# Shaping a nanobody against a barstar family protein

The target is a barstar family protein, or possibly one domain of it, from an unclassified Lewinella: MRTIELDGTAFDDLEGFYNEVERKLTSGLDWRVGHNLDAFNDILYGGFGVHEPHEAVNLIWRHSGRSQQVLGWPETEKYWATKVRTFHPNNRHIALARLESAKRQDGPTLYEMLCSIIREHPSLTLMEE

The starting binder is a nanobody: QVQLVESGGGLVQAGGTLKLSCAASGSISSFSYLAWYRQAPGKQRELVASILRGRIFYYADSVKGRFTISKDNAENTLYLRMNSLKPEDTAVYYCKASLRLDGLSFKYWGQGTQVTVSS

Predicted complex (target, then binder):
């Protein structure tokens, strides 16, 4: 079983997280995957340069406590504020509701959203360290 | 919101062929991930085959060369053609459709169709 590590000291925001994903999960590609949650989810299926499609992987999130802080409520609010402007019109009301929830510190942080995405992939075992 | 309905299961002799269909109530072209899973009695649900972003992505080793996944966007239907069926292929077969759009997760499962392969 392959082990892949995400280094929680290597990023301070969501864009930095996407860069760490590129370094650790797509380093075998000769092209660049988009910096968004949809692309992140696709990468987790495998076949993007590092692990194979549906390969069983231990995914270790090093210094996850730091990541909980840097991807906490301020970054979560920033994320949804941007998405209010950029979502497809049919989904904009969802972004507005999520922005309001983030302002109340209700619902998931970005950190929790990223972990939830990882955990939707049964071939991956997420270890927060 | 989207309903998935499997059909085409049944009883078949070993060596036989079945074609499963999964009809979607919405546009199947909207889903980035489409898959067939199966669950034999007393076993965990296992992935059989999948399509990611419109391309064949995965086949389980136990079905490679025997099963073919495909889709028809115009008919909003996912297919699994199963050749050279074996008793160990006996299971309830489920279709799954999912996508992530703007960071939002949408996942749908069918109710399943029984495939029984007699020796």
């Amino acid at each position: 079983m392959r082990t892949i590590e995400l280094d929680g000291t290597a990023f301070d925001d969501l864009e930095g997280f996407y860069n760490e994903v590129e370094r650790k999960l797509t380093s075998g590609l000769d092209w660049r995957v988009g910096h968004n949650l949809d692309a992140f989810n696709d990468i987790l299926y495998g076949g993007f340069g590092v692990h194979e499609p549906h390969e069983a992987v231990n995914l270790i999130w090093r210094h996850s406590g730091r990541s909980q802080q840097v991807l906490g409520w301020p970054e979560t609010e920033k994320y949804w504020a941007t998405k209010v402007r950029t979502f497809h019109p049919n989904n904009r009301h969802i972004a507005l509701a999520r922005l309001e929830s983030a302002k109340r510190q209700d619902g998931p942080t970005l950190y929790e959203m990223l972990c939830s995405i990882i955990r939707e992939h049964p071939s991956l075992t997420l270890m927060e360290e | 919101q989207v309903q998935l309905v499997e059909s085409g299961g049944g009883l078949v002799q070993a060596g036989g062929t079945l074609k499963l269909s999964c009809a979607a109530s919405g546009s199947i072209s909207s889903f980035s991930y489409l898959a067939w899973y199966r669950q034999a009695p007393g076993k965990q649900r296992e992935l059989v085959a999948s399509i990611l972003r419109g391309r064949i992505f995965y086949y389980a080793d136990s079905v490679k060369g025997r099963f073919t996944i495909s889709k028809d966007n115009a008919e909003n239907t996912l297919y699994l053609r199963m050749n050279s069926l074996k008793p160990e292929d006996t299971a309830v077969y489920y279709c799954k459709a999912s996508l992530r759009l703007d960071g939002l997760s949408f996942k749908y499962w069918g109710q399943g169709t029984q495939v029984t392969v007699s020796s």

Residues are numbered sequentially along each chain, not by an antibody scheme. The site includes the target's helical residues D38, N41, D42, Y45, W80, I117 and E120, and loop residues such as F48, H54 and F87. The binder's CDR1 and CDR2 cover the region around Y45 and H54, while CDR3 reaches toward F87 and E120. Every structure here, and every gain, loss or tie, is computed rather than measured.

Each variant is built from and compared with the best design so far, called the working design. Substitutions always refer to the binder.

## The CDR2 side and the reach toward E120

Is the I56R variant a better binder than the starting design? Yes, it is predicted to be. In CDR2, I56 has no lasting contact, whereas the longer arginine hydrogen-bonds to the target's G47 backbone and rests against F48. This seems to outweigh the binder's F57 losing contact with Y45, P53 and H54. I56R joins the working design.

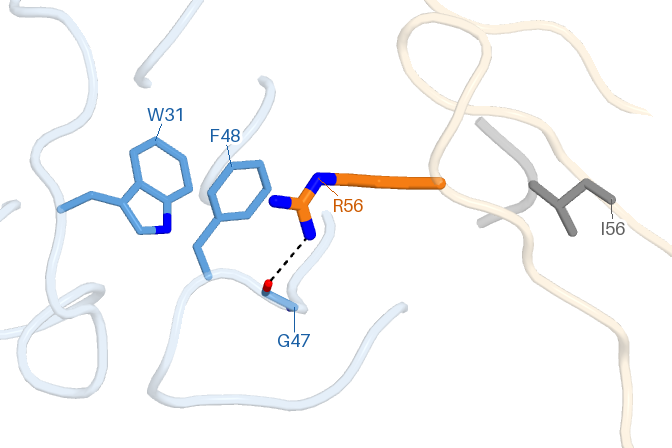
I56R near target W31, G47 and F48, with the old binder laid onto the new pose; in close-ups, old side chains are gray, new ones orange and target residues blue. The close-ups each come from a single predicted structure, whose polar contacts are dashed; only those that persist from model to model count as bonds in the text.

Are Y33R, S50G, R53K and R100S together a good idea for binding? A bad one: predicted binding drops sharply, and the variant cannot be placed reliably. In the working design, CDR1's Y33 lies against the target's Y45 and H54, and CDR2's S50 grazes H54. CDR2's R53 and CDR3's R100 form salt bridges with target D42 and E120, respectively. With so much disturbed, no single substitution can be blamed, and none is kept.

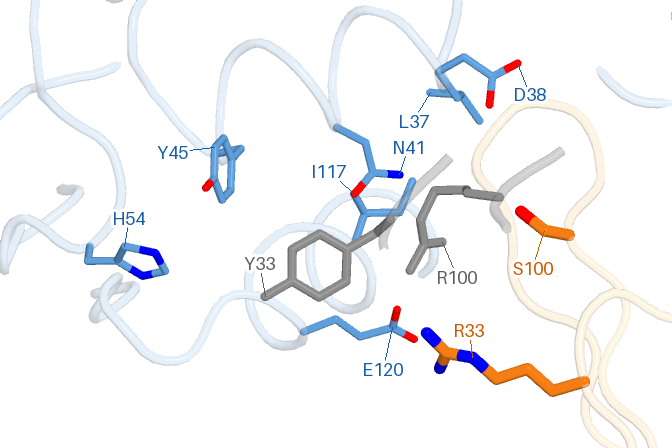
R100S and Y33R, with target residues including N41, Y45, H54 and E120.

In which direction do R53K, R100K, D102S and L104F push binding? Far downward in the prediction, with no dependable binding geometry. The lysines keep the positive charges but lack arginine's broad hydrogen-bonding head. In CDR3, serine cannot reproduce D102's salt bridge with target K83, and phenylalanine may crowd L104's place among W80, F87 and I94. Any of these could matter, and all are dropped.

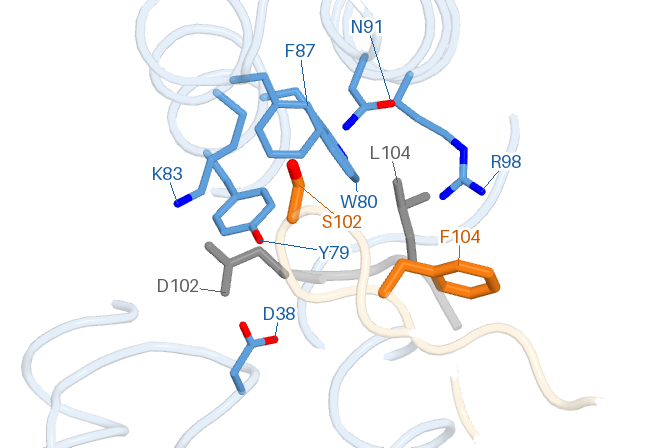
D102S and L104F near target D38, W80, K83 and F87, with the variant laid onto the earlier pose.

How do S50R, L52V, Y58S and R100V change affinity? They are expected to lower it greatly, and the variant's placement is uncertain. In CDR2, position 50 grows beside target H54, while smaller side chains replace L52, which meets D42 and Y45, and Y58, which meets H54. Valine at 100 cannot pair with E120. The causes are inseparable, and the working design stands.

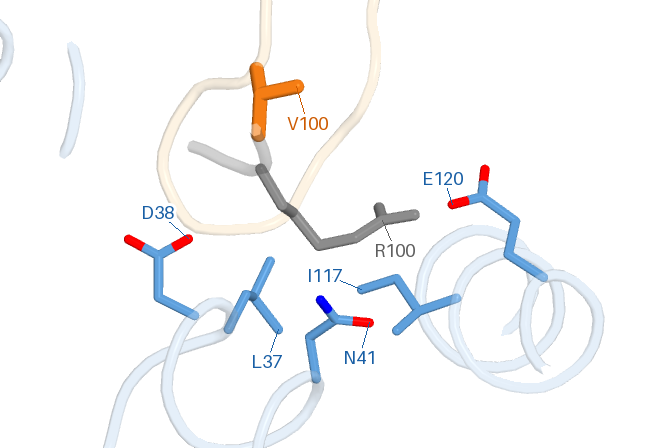
R100V, with target L37, D38, N41, I117 and E120.

## The hydrophobic patch and the surface around D42

Is G103Y tolerated without loss of affinity? Yes, and predicted affinity even improves. The CDR3 glycine only skims a largely hydrophobic patch. Tyrosine settles against the target's W80, R98, M113 and I117 and hydrogen-bonds to S116, so filling this space probably explains the gain. G103Y is carried forward.

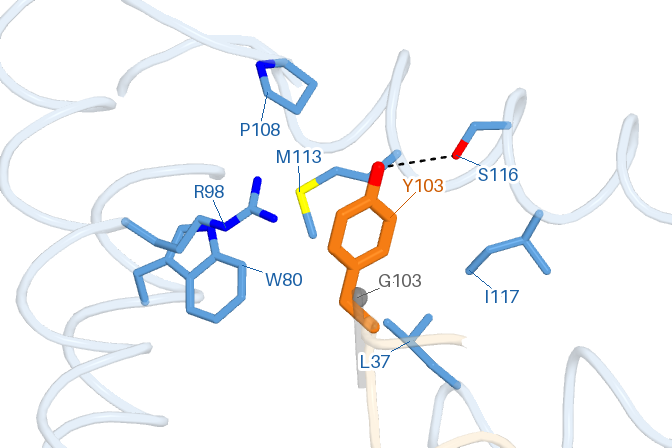
G103Y among target W80, R98, M113, S116 and I117.

Does R53E improve binding, or is it a liability? It is a severe predicted liability, leaving no credible model of the complex. R53 pairs with the target's D42, and glutamate would put a negative charge beside that aspartate. As a lone substitution, it shows that this position matters, probably through that pairing. R53 stays.

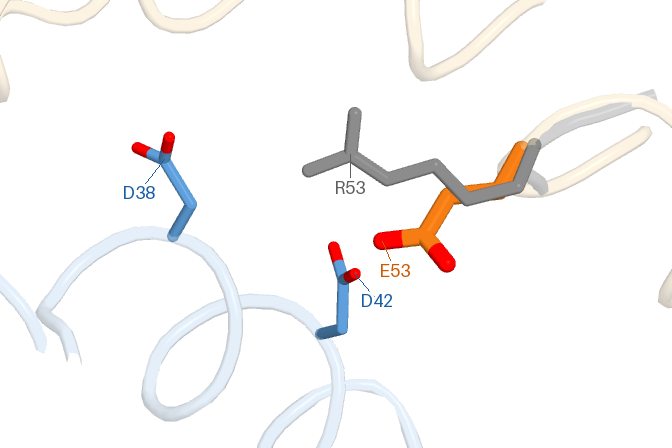
R53E near target D38 and D42, with the variant laid onto the earlier pose.

Does combining S50T, R53H, D102H and Y103Q make a better binder? No, the prediction is a much poorer one whose position is unresolved. Histidine is usually uncharged, a weak stand-in for either R53 opposite target D42 or D102 opposite K83. Glutamine removes the ring from the W80 patch, and threonine adds bulk near H54. The shares of blame are unknown, and the set is discarded.

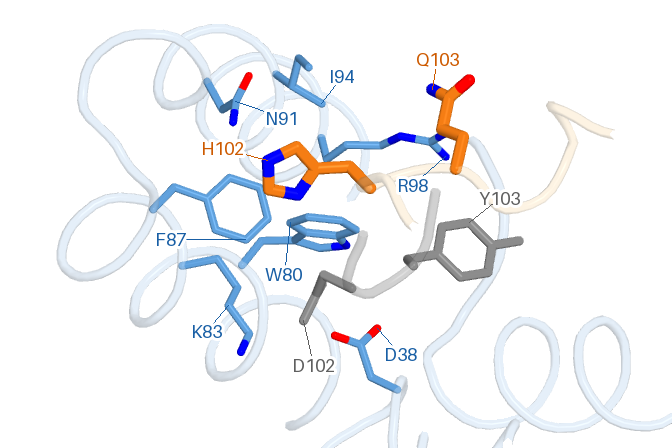
Y103Q and D102H near target D38, W80, K83 and R98, with the variant laid onto the earlier pose.

What about R56L, Y58V, S98G and R100S: good idea or bad? Bad, since computed binding falls steeply and no trustworthy arrangement emerges. Leucine cannot make R56's hydrogen bond to target G47, valine shrinks the side chain against P53 and H54, and serine forfeits R100's charge opposite E120. CDR3's S98 only brushes Y45. Replacing R100 is a recurring suspect, though never tested alone. The working design is unchanged.

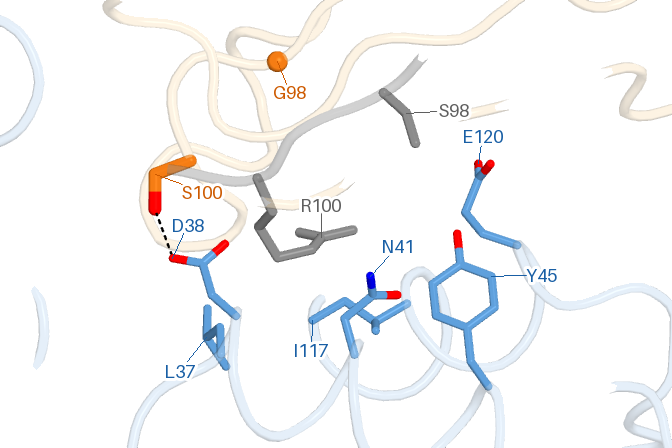
R100S and S98G, with target residues including D38, N41, Y45 and E120.

Which way do R53Y and S105G move binding? Sharply downward in the model, which finds no convincing fit. Tyrosine cannot form R53's salt bridge with target D42, while CDR3's S105 has only a glancing contact with E120. Given the R53E result, position 53 is the likelier cause, although glycine could also loosen the loop. Neither is kept.

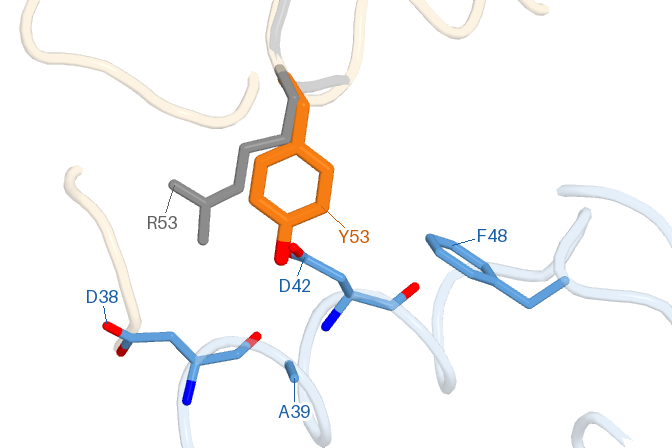
R53Y near target D38, A39, D42 and F48, with the variant laid onto the earlier pose.

What do R56L and Y58W do to affinity? They probably lower it. Leucine touches the target's W31 and F48 but gives up the hydrogen bond to G47. Tryptophan keeps P53 and hydrogen-bonds to E52, yet loses H54, as does the binder's Y33. The new contacts apparently fail to repay the old, so R56 and Y58 remain.

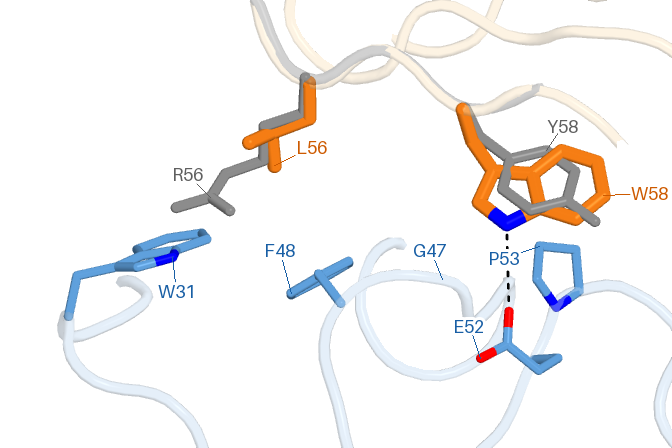
Y58W and R56L near target W31, G47, F48, E52 and P53, with the old binder laid onto the new pose.

## CDR1, CDR3 and the surroundings of D38

Can the binder take S32R and L101E without losing affinity? Yes, and the computed affinity rises. CDR1's S32 has no stable contact, but arginine forms salt bridges with target D38 and D42. CDR3's L101 merely grazes D38, whereas glutamate lies along F87 and H88 and hydrogen-bonds to the H88 backbone and N91. Either polar replacement could account for the gain, and both are adopted.

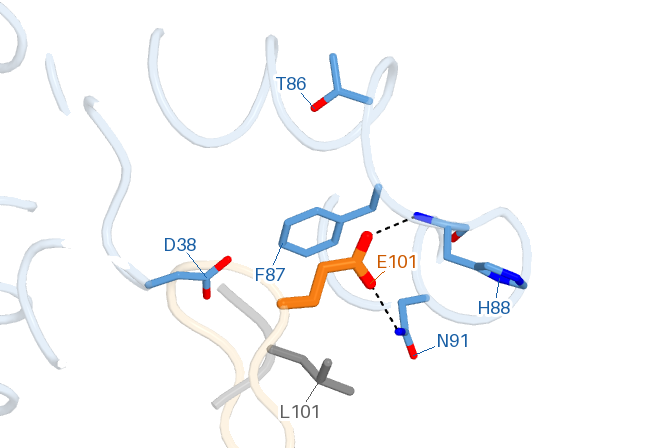
L101E, with target D38, T86, F87, H88 and N91.

Do S29D, L99R, S105K and K107E help or hinder binding? They are predicted to help. In CDR3, K105 gains a salt bridge with target E120, while position 107 loses its faint contact there. Positions 29 in CDR1 and 99 in CDR3 make no sustained contact before or after. The salt bridge is the clearest explanation, but it is not isolated, and all four enter the working design.

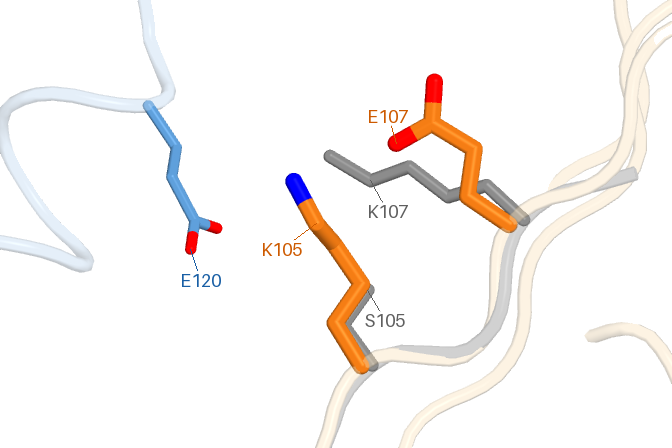
S105K and K107E near target E120.

Is the variant with E101G and Y103T a better binder? No, it is modelled as far poorer. G101 makes a backbone hydrogen bond to target D38 but abandons F87, H88 and N91. T103 keeps W80 and M113 while losing L37, Y79 and I117, and neighboring D102 loses its hydrogen bonds to L37 and D38. Smaller side chains seem to leave CDR3 poorly supported, so E101 and Y103 stay.

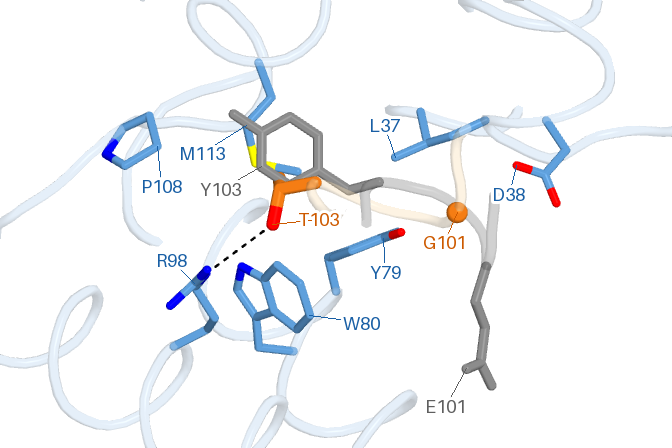
Y103T and E101G, with target residues including L37, D38, Y79, W80 and M113.

Is S98Y a good idea or a bad one? Neither, as predicted binding holds about steady. S98 now has no persistent contact, and tyrosine adds a hydrogen bond to target N41 while the binder's R100 gains contact with D38. These contacts do not explain the lack of benefit. The working design keeps serine.

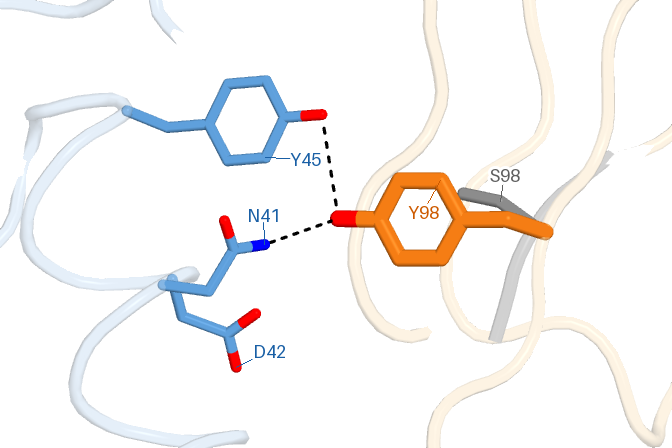
S98Y near target N41, D42 and Y45.

Where do R32G and D102G take binding? Upward, by prediction. G32 surrenders the salt bridges with target D38 and D42. G102 loses the K83 salt bridge and the contacts with L37 and Y79, but keeps a backbone hydrogen bond to D38 and no longer holds a negative charge beside it. Relief of that repulsion, or a freer backbone, may outweigh the losses, though the contacts alone cannot settle this. Both substitutions are kept.

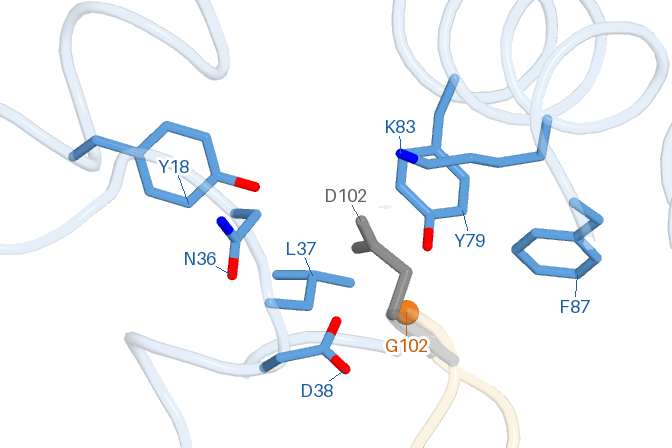
D102G, with target residues including L37, D38, Y79, K83 and F87.

## The whole interface

That last variant is the best overall. It carries S29D, S32G, I56R, L99R, L101E, D102G, G103Y, S105K and K107E, has a confidently modelled interface, and is predicted to bind far better than the starting design.

Its sequence is: QVQLVESGGGLVQAGGTLKLSCAASGSIDSFGYLAWYRQAPGKQRELVASILRGRRFYYADSVKGRFTISKDNAENTLYLRMNSLKPEDTAVYYCKASRREGYLKFEYWGQGTQVTVSS

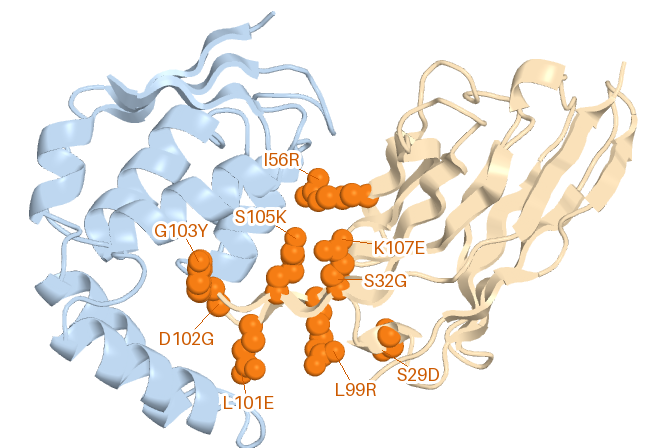
The final complex, with the target pale blue, the binder pale orange and side chains that differ from the start as orange spheres.

The predictions favor positive charges facing the target's acidic residues: R53 opposite D42, and R100 and K105 opposite E120. They also favor a large aromatic side chain at binder position 103, against target W80, M113 and I117, and an arginine at 56 that reaches the G47 backbone. Binder Y33, L52 and Y58 cover the region around Y45 and H54, and L104 meets F87 and I94.

With less certainty, because these substitutions come in groups, the predictions favor glutamate at 101, bonding to target H88 and N91, and glycine at 102, beside D38. They weigh against an acidic residue at 53, against the tested combinations that replace R53 or R100, and against shrinking 101 and 103 together. Extra contacts alone are no guide: tyrosine at 98 brings no predicted gain, and the best design does without the salt bridges from position 32.